A binder for this site on a DUF2849 domain-containing protein from Gammaproteobacteria must satisfy several kinds of chemistry at once. Helical glutamates and an aspartate offer negative charge, arginines offer positive charge, and among them lie nonpolar side chains and backbone groups available for hydrogen bonding.

Target sequence: MKKLLVIRNQNNHYLGRHGEWLDGSHVSALFRTEHRDAALNELFETNIRDFDLRGEILECEIDKHGYPVVELINPIAAVPDAMPATERAGGEALADDNTAT

Starting nanobody (VHH): QVQLVESGGGSVQAGGSLRLSCVASGDIDSIYAVGWFRQAPGKEREGVAALKLGYGRTYYADSVKGRFTVSLDNAKNTVYLQMNSLKPEDTALYYCAASSQGLRYPLRPEEYEYWGQGTQVTVSA

Structure prediction before any mutation:
Amino acid sequence: MKKLLVIRNQNNHYLGRHGEWLDGSHVSALFRTEHRDAALNELFETNIRDFDLRGEILECEIDKHGYPVVELINPIAAVPDAMPATERAGGEALADDNTAT
Amino acid sequence: QVQLVESGGGSVQAGGSLRLSCVASGDIDSIYAVGWFRQAPGKEREGVAALKLGYGRTYYADSVKGRFTVSLDNAKNTVYLQMNSLKPEDTALYYCAASSQGLRYPLRPEEYEYWGQGTQVTVSA
Repeated sequence: MKKLLVIRNQNNHYLGRHGEWLDGSHVSALFRTEHRDAALNELFETNIRDFDLRGEILECEIDKHGYPVVELINPIAAVPDAMPATERAGGEALADDNTAT
Repeated sequence: QVQLVESGGGSVQAGGSLRLSCVASGDIDSIYAVGWFRQAPGKEREGVAALKLGYGRTYYADSVKGRFTVSLDNAKNTVYLQMNSLKPEDTALYYCAASSQGLRYPLRPEEYEYWGQGTQVTVSA
């Protein structure tokens, strides 16, 4: 019975090992444990810092590299190039340091 | 597979300071926590300090609280143990260890999967 436990939030994102929320496309970065008490503790600690968290512990299969197999439900879009077509591209220029133009 | 290499050990007088380094390589994206352990002659290996990489939560043995500080340099994949106000009883072989999984007991050596070879710290009276 070799399963890993991961934590998923209300947005169908998975807890990363650094406390971030990830879409699951990079499975090596996910928090995981074989122990339910460690998973419960991590969920409680995360919920203290994120009051609105609605999280759940999920059992998942283990891939050939020992990483969790998870479903990519809510992908996080890659940031577009640093300078979207400025022309018409709509003028929602970000005030970032170098690409708002 | 994660490889860990400790450095920074040496001999100091009581009251002195040392900073140990633990450089991680290999599958470092999978590391959840890093711990420092020590073993003095005739004693069991004991936990000294640990760092969960998430919110940066740290753990210390009572015998080192206030004197030792664990920290992370993410850019260099290096965890440090700053040891201040060293005492002769801190003399030991110090090990860096890492876990890819969530931990039940961060200062227990059985929680950790990967181990370095150790660096000696000797504190003279």

Numbering runs sequentially along each chain and follows no antibody scheme. All structures and binding changes here are computed, and none is measured.

At the start, the binder's CDR1 loop hydrogen-bonds through its backbone to target R17. In CDR2, binder K52 forms salt bridges with target E42 and E45, and binder R57 with target E45. In CDR3, binder G102 pairs with the backbone of target R32, while binder R104 meets target D37.

## Design 1

Variant D29F/G54I/Q101Y shows a large predicted loss in affinity against the starting design. Binder Q101 originally hydrogen-bonds to target E34, and D29 to target R17 through its backbone. The variant cannot be placed reliably, so no single mutation can be blamed, and all are dropped.

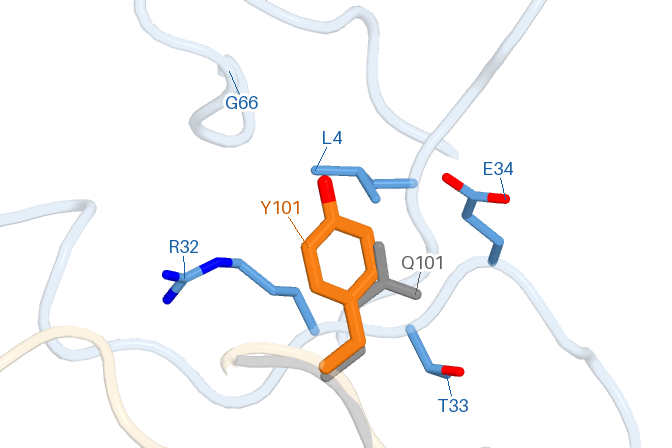
Binder Q101Y near target L4, R32, T33 and E34, with the old side chain gray, the new one orange and target residues blue. The close-ups each come from a single predicted structure, whose polar contacts are dashed; the description keeps to bonds found in a majority of the models.

## Design 2

The G54S/L103G variant is predicted to bind far less tightly than the starting design. Binder G54 only grazes target R17, H18 and G19, and binder L103 brushes target A38. Such light contacts do not explain the loss, and the new geometry is uncertain. Neither mutation is kept.

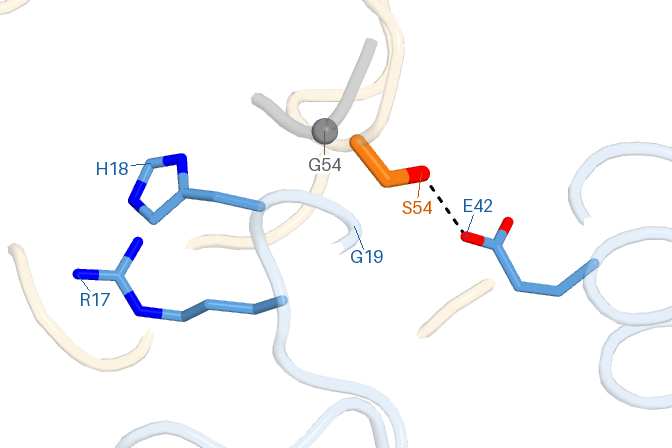
Binder G54S beside target R17, H18, G19 and E42.

## Design 3

K52R, Q101Y and L103Y give a worse predicted binder and are set aside. Arginine preserves the charge that binder K52 offers target E42 and E45, though in a different shape, while the tyrosines enlarge CDR3. Without a dependable model of the complex, these effects cannot be separated.

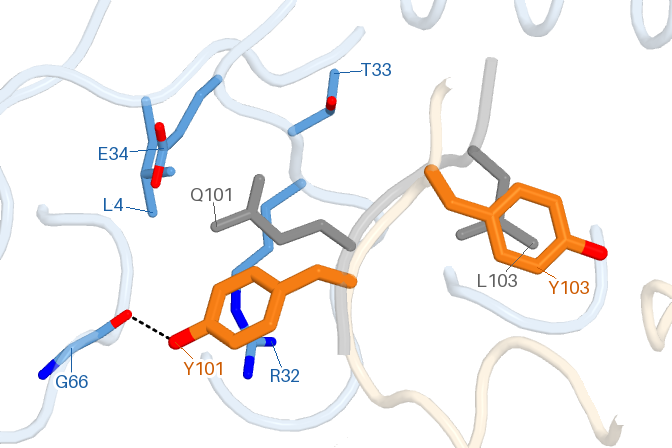
Binder Q101Y and L103Y with target L4, R32, T33 and E34.

## Design 4

With Y32R, L53F and G102F, binding is expected to be much looser, so the starting design stands. Binder Y32 originally touches target F31 and E42, and L53 rests against target H18. No trustworthy arrangement emerges, but a ring at binder 102 might crowd the backbone pairing with target R32.

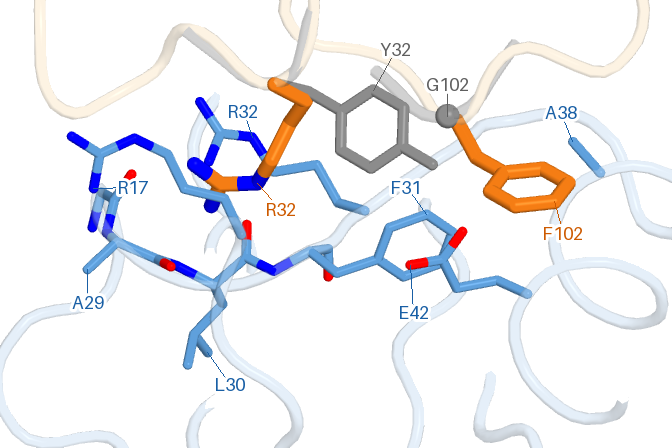
Binder G102F and Y32R overlaid on the earlier pose, near target R17, F31, R32 and E42.

## Design 5

Introducing S30A and Y55D shifts predicted binding sharply for the worse, and both are discarded. Binder S30 makes only glancing contacts, whereas Y55 lies against target G19 and R49. Aspartate could complement that arginine but may be repelled by nearby target glutamates, a conjecture because the variant's placement is unresolved.

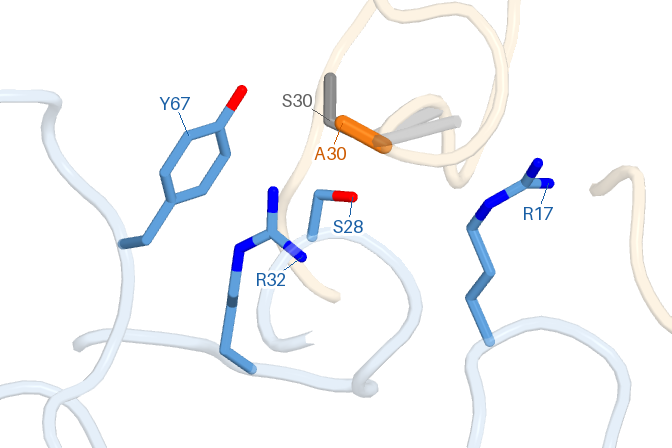
Binder S30A near target R17, S28, R32 and Y67.

## Design 6

Variant L53R/L103P shows a large computed loss in affinity and is dropped. Binder L53 leans on target H18, and arginine there could bring like charge near target R17. Proline meanwhile restricts the CDR3 backbone. Either could matter, but the new contacts are unknown.

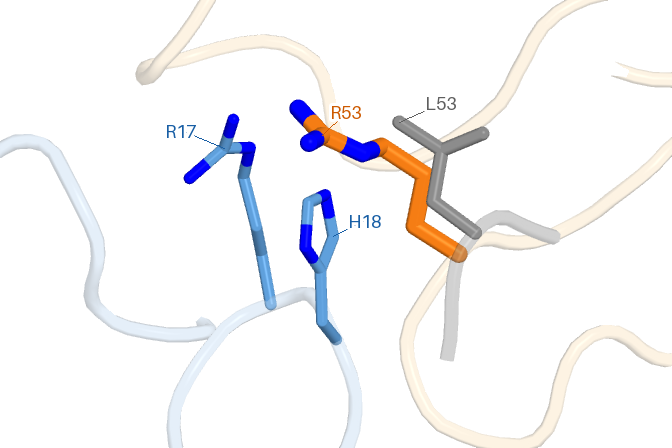
Binder L53R overlaid on the earlier pose, beside target R17 and H18.

## Design 7

The modelled complex with Y32L/Q101Y is less tight than that with the starting design, which stays. The mutations remove side chains that hydrogen-bond to target E42 and E34. Those losses may go uncompensated here, although the model is too uncertain to show it.

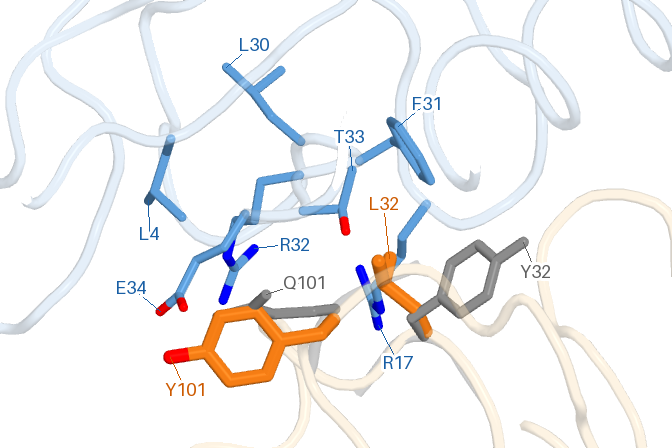
Binder Q101Y and Y32L overlaid on the earlier pose, near target L4, R17, F31 and E34.

## Design 8

G54Y, Y55W and G102L make a far worse predicted binder, and none is retained. All add bulk, either beside target G19 or where the binder backbone meets target R32 and T33. Crowding is plausible, but no well-defined binding mode confirms it.

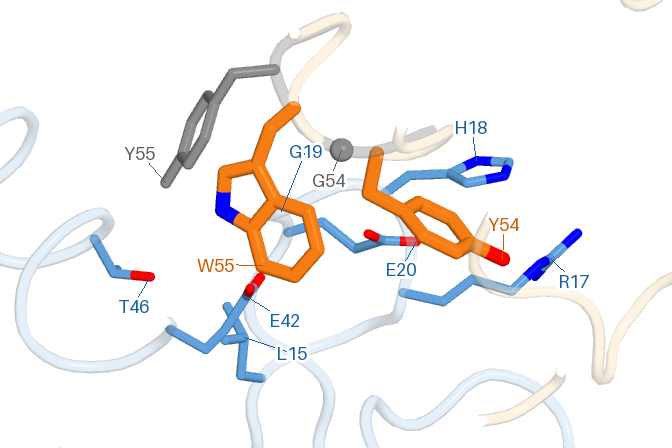
Binder Y55W and G54Y overlaid on the earlier pose, near target L15, R17, G19 and E42.

## Design 9

With Y32L and G54I, binding is expected to be tighter, making this the best design so far. Where glycine hardly made contact, binder I54 packs against target L15, R17, G19, F31 and E42 and pairs with the backbone of target R17. Binder L32 gives up tyrosine's hydrogen bond to target E42 but touches target R17 and F31. Binder S30 and L53 also gain contacts, while K52 loses its salt bridge to target E45.

The new packing apparently outweighs the polar losses. Both mutations appeared earlier in losing combinations, so their value seems to depend on their partners.

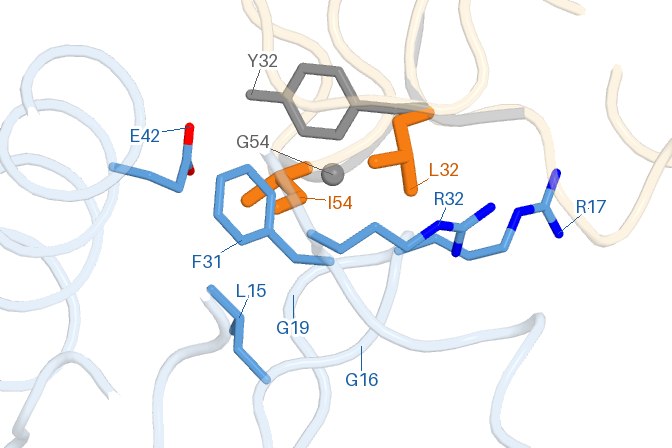
Binder G54I and Y32L among target L15, R17, G19, F31 and E42.

## Design 10

Placed in the best design so far, D29F and V34Y leave predicted binding about where it was and are not adopted. Binder 29 still hydrogen-bonds to target R17 through its backbone, which may explain the tolerance. Neither valine nor tyrosine at binder 34 steadily touches the target.

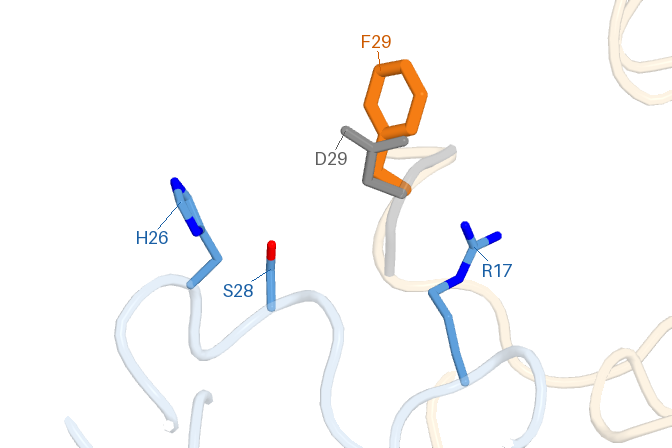
Binder D29F near target R17, H26 and S28.

## Design 11

Variant D29F/Q101Y/R108T shows a large predicted loss in affinity, so design 9 stands. The glutamine that bonds to target E34 is gone, as is binder R108, which makes no lasting target contact. With no reliable picture of the new complex, the cause remains open.

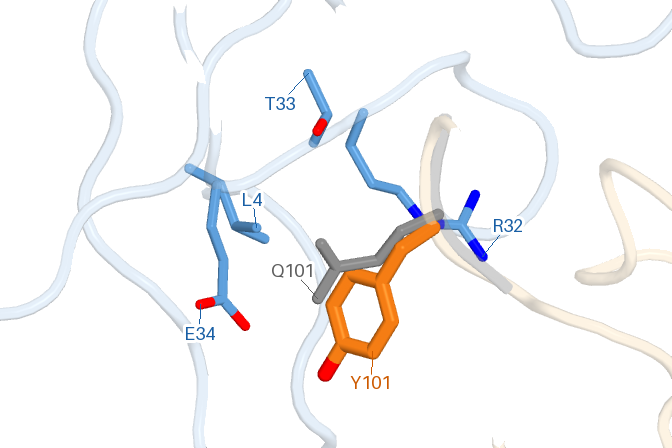
Binder Q101Y overlaid on the earlier pose, near target L4, R32, T33 and E34.

## Design 12

The Y55R/Q101Y/P106Y variant is predicted to bind more tightly than design 9 and replaces it. Binder 55 exchanges packing against target G19 and T46 for a salt bridge to target E42 and a hydrogen bond to T46, while still touching the like-charged target R49. Binder Y101 leaves target T33 and E34 for L4, and Y106 has no steady partner. Binder K52 regains target E45, while L53 loses target H18. Better charge pairing may contribute, but no mutation is isolated.

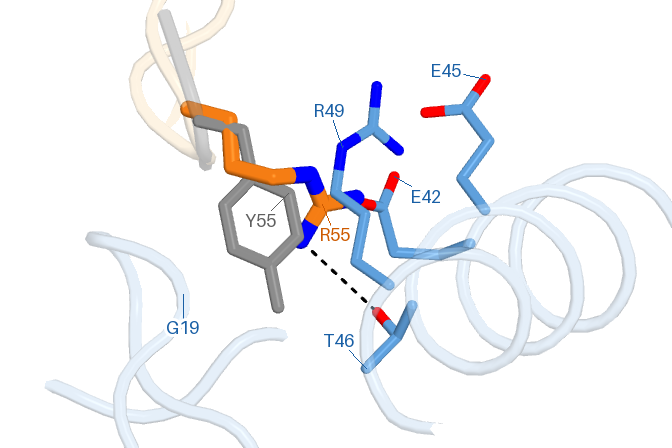
Binder Y55R among target G19, E42, E45, T46 and R49.

## Design 13

I54T and R104Y yield a far worse predicted binder and are discarded. Binder T54 adds hydrogen bonds to target G19 and E42 but no longer reaches target L15. Binder Y104 lies against target D37, A38 and N41 without arginine's salt bridge, and binder R55 loses its bridge to target E42. The added hydrogen bonds seemingly cannot repay the lost nonpolar contact and ion pairing.

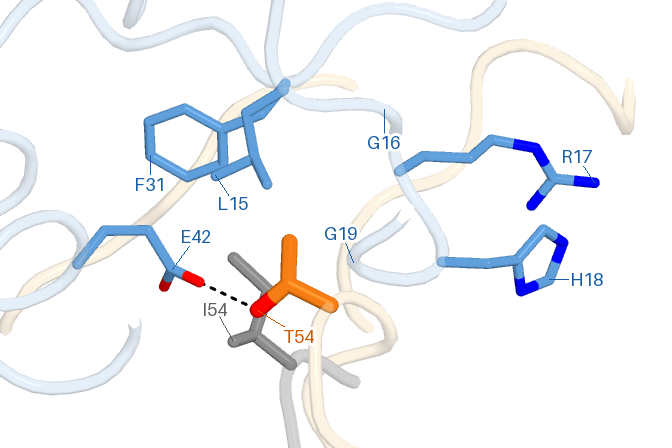
Binder I54T among target L15, R17, G19, F31 and E42.

## Design 14

With L32M and G102E, binding is expected to be much looser, and design 12 stays. Binder M32 adds contact with target R32, and E102 keeps its backbone bonds while pressing against target F31 and T33. However, binder I54 loses target F31, K52 its bridge to target E45, and R104 its packing against target D37. The new side chains may be displacing their neighbors.

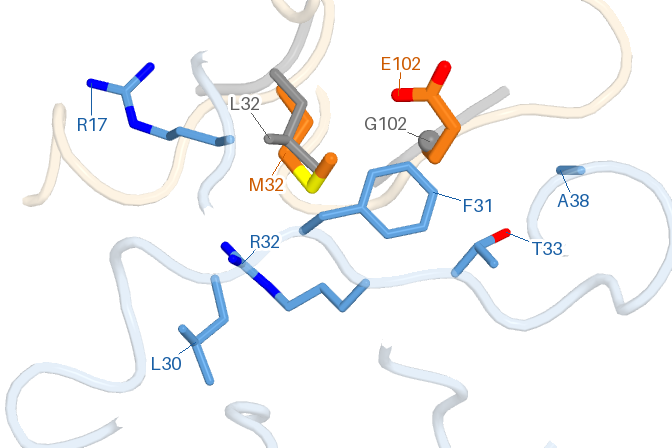
Binder G102E and L32M near target R17, F31, R32 and T33.

## Design 15

Adding L103S, E111N and E113K shifts predicted binding favorably, and all are carried forward. Binder 103 still only skims target A38, and binder 111 and 113 make no steady contact before or after. Binder L53 recovers target H18, while R104 loses target H35. These contacts do not clearly explain the gain, though a more positive binder may suit the site's acidic residues.

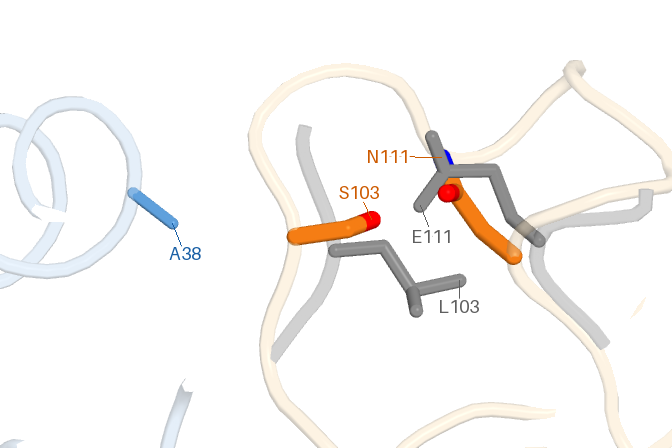
Binder L103S and E111N with target A38.

## Design 16

Variant D29F/R55Y/T58P shows a computed loss in affinity against design 15 and is dropped. Binder Y55 touches target G19 and R49 but forfeits the salt bridge to target E42, while F29 keeps its backbone bond. The binder shifts position, with P58 grazing target L94, D97 and N98, and R104 no longer packing against target D37. The lost charge or a proline-altered CDR2 could be responsible.

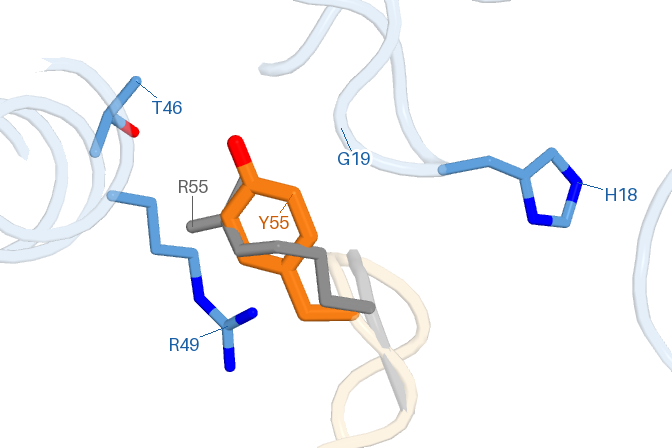
Binder R55Y near target H18, G19, T46 and R49, with the old binder overlaid on the new pose.

## Design 17

The modelled complex with V34Y/R55H is tighter than that with design 15, and both mutations are kept. Binder H55 stays against target R49, shedding both the salt bridge to target E42 and the close approach of like charges. A mostly neutral histidine may therefore be the better compromise. Binder Y34 makes no steady target contact, though an indirect contribution cannot be excluded.

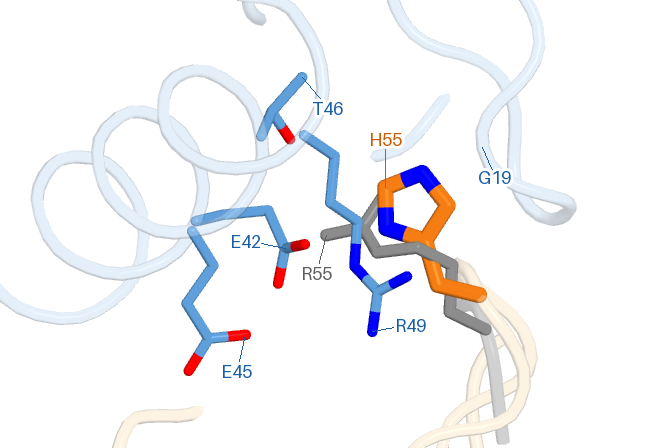
Binder R55H among target G19, E42, E45, T46 and R49.

## The resulting interface

Design 17 is the best overall, with far better predicted binding than the start and a confidently modelled interface. It carries Y32L, V34Y, G54I, Y55H, Q101Y, L103S, P106Y, E111N and E113K.

Final sequence: QVQLVESGGGSVQAGGSLRLSCVASGDIDSILAYGWFRQAPGKEREGVAALKLIHGRTYYADSVKGRFTVSLDNAKNTVYLQMNSLKPEDTALYYCAASSYGSRYYLRPENYKYWGQGTQVTVSA

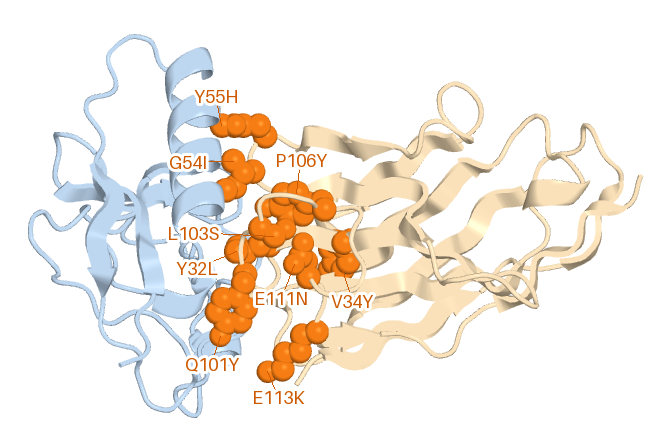
The whole final complex, with the target pale blue, the binder pale orange and side chains that differ from the start as orange spheres.

The predictions favor a nonpolar center framed by backbone hydrogen bonds and positive charges. Binder L32 and I54 work as an aliphatic pair against target R17 and F31, with L53 alongside. The backbone of binder 29 and 31 holds target R17, and that of binder 30, 100 and 102 holds target R32. Binder K52 and R57 answer the target's E42 and E45, while R104 lies against target D37 and N41. Histidine at binder 55 suits target R49, and tyrosine at binder 101 reaches target L4, though it also appears in several losing combinations.

The predictions disfavor replacing glycine at binder 102, putting serine, threonine or tyrosine at 54, introducing aspartate at 55, and exchanging L53 or R104. Each warning comes from combined mutations, so it is best read as a caution against crowding the backbone pairing, making the center polar or giving up positive charge near the target's acidic residues.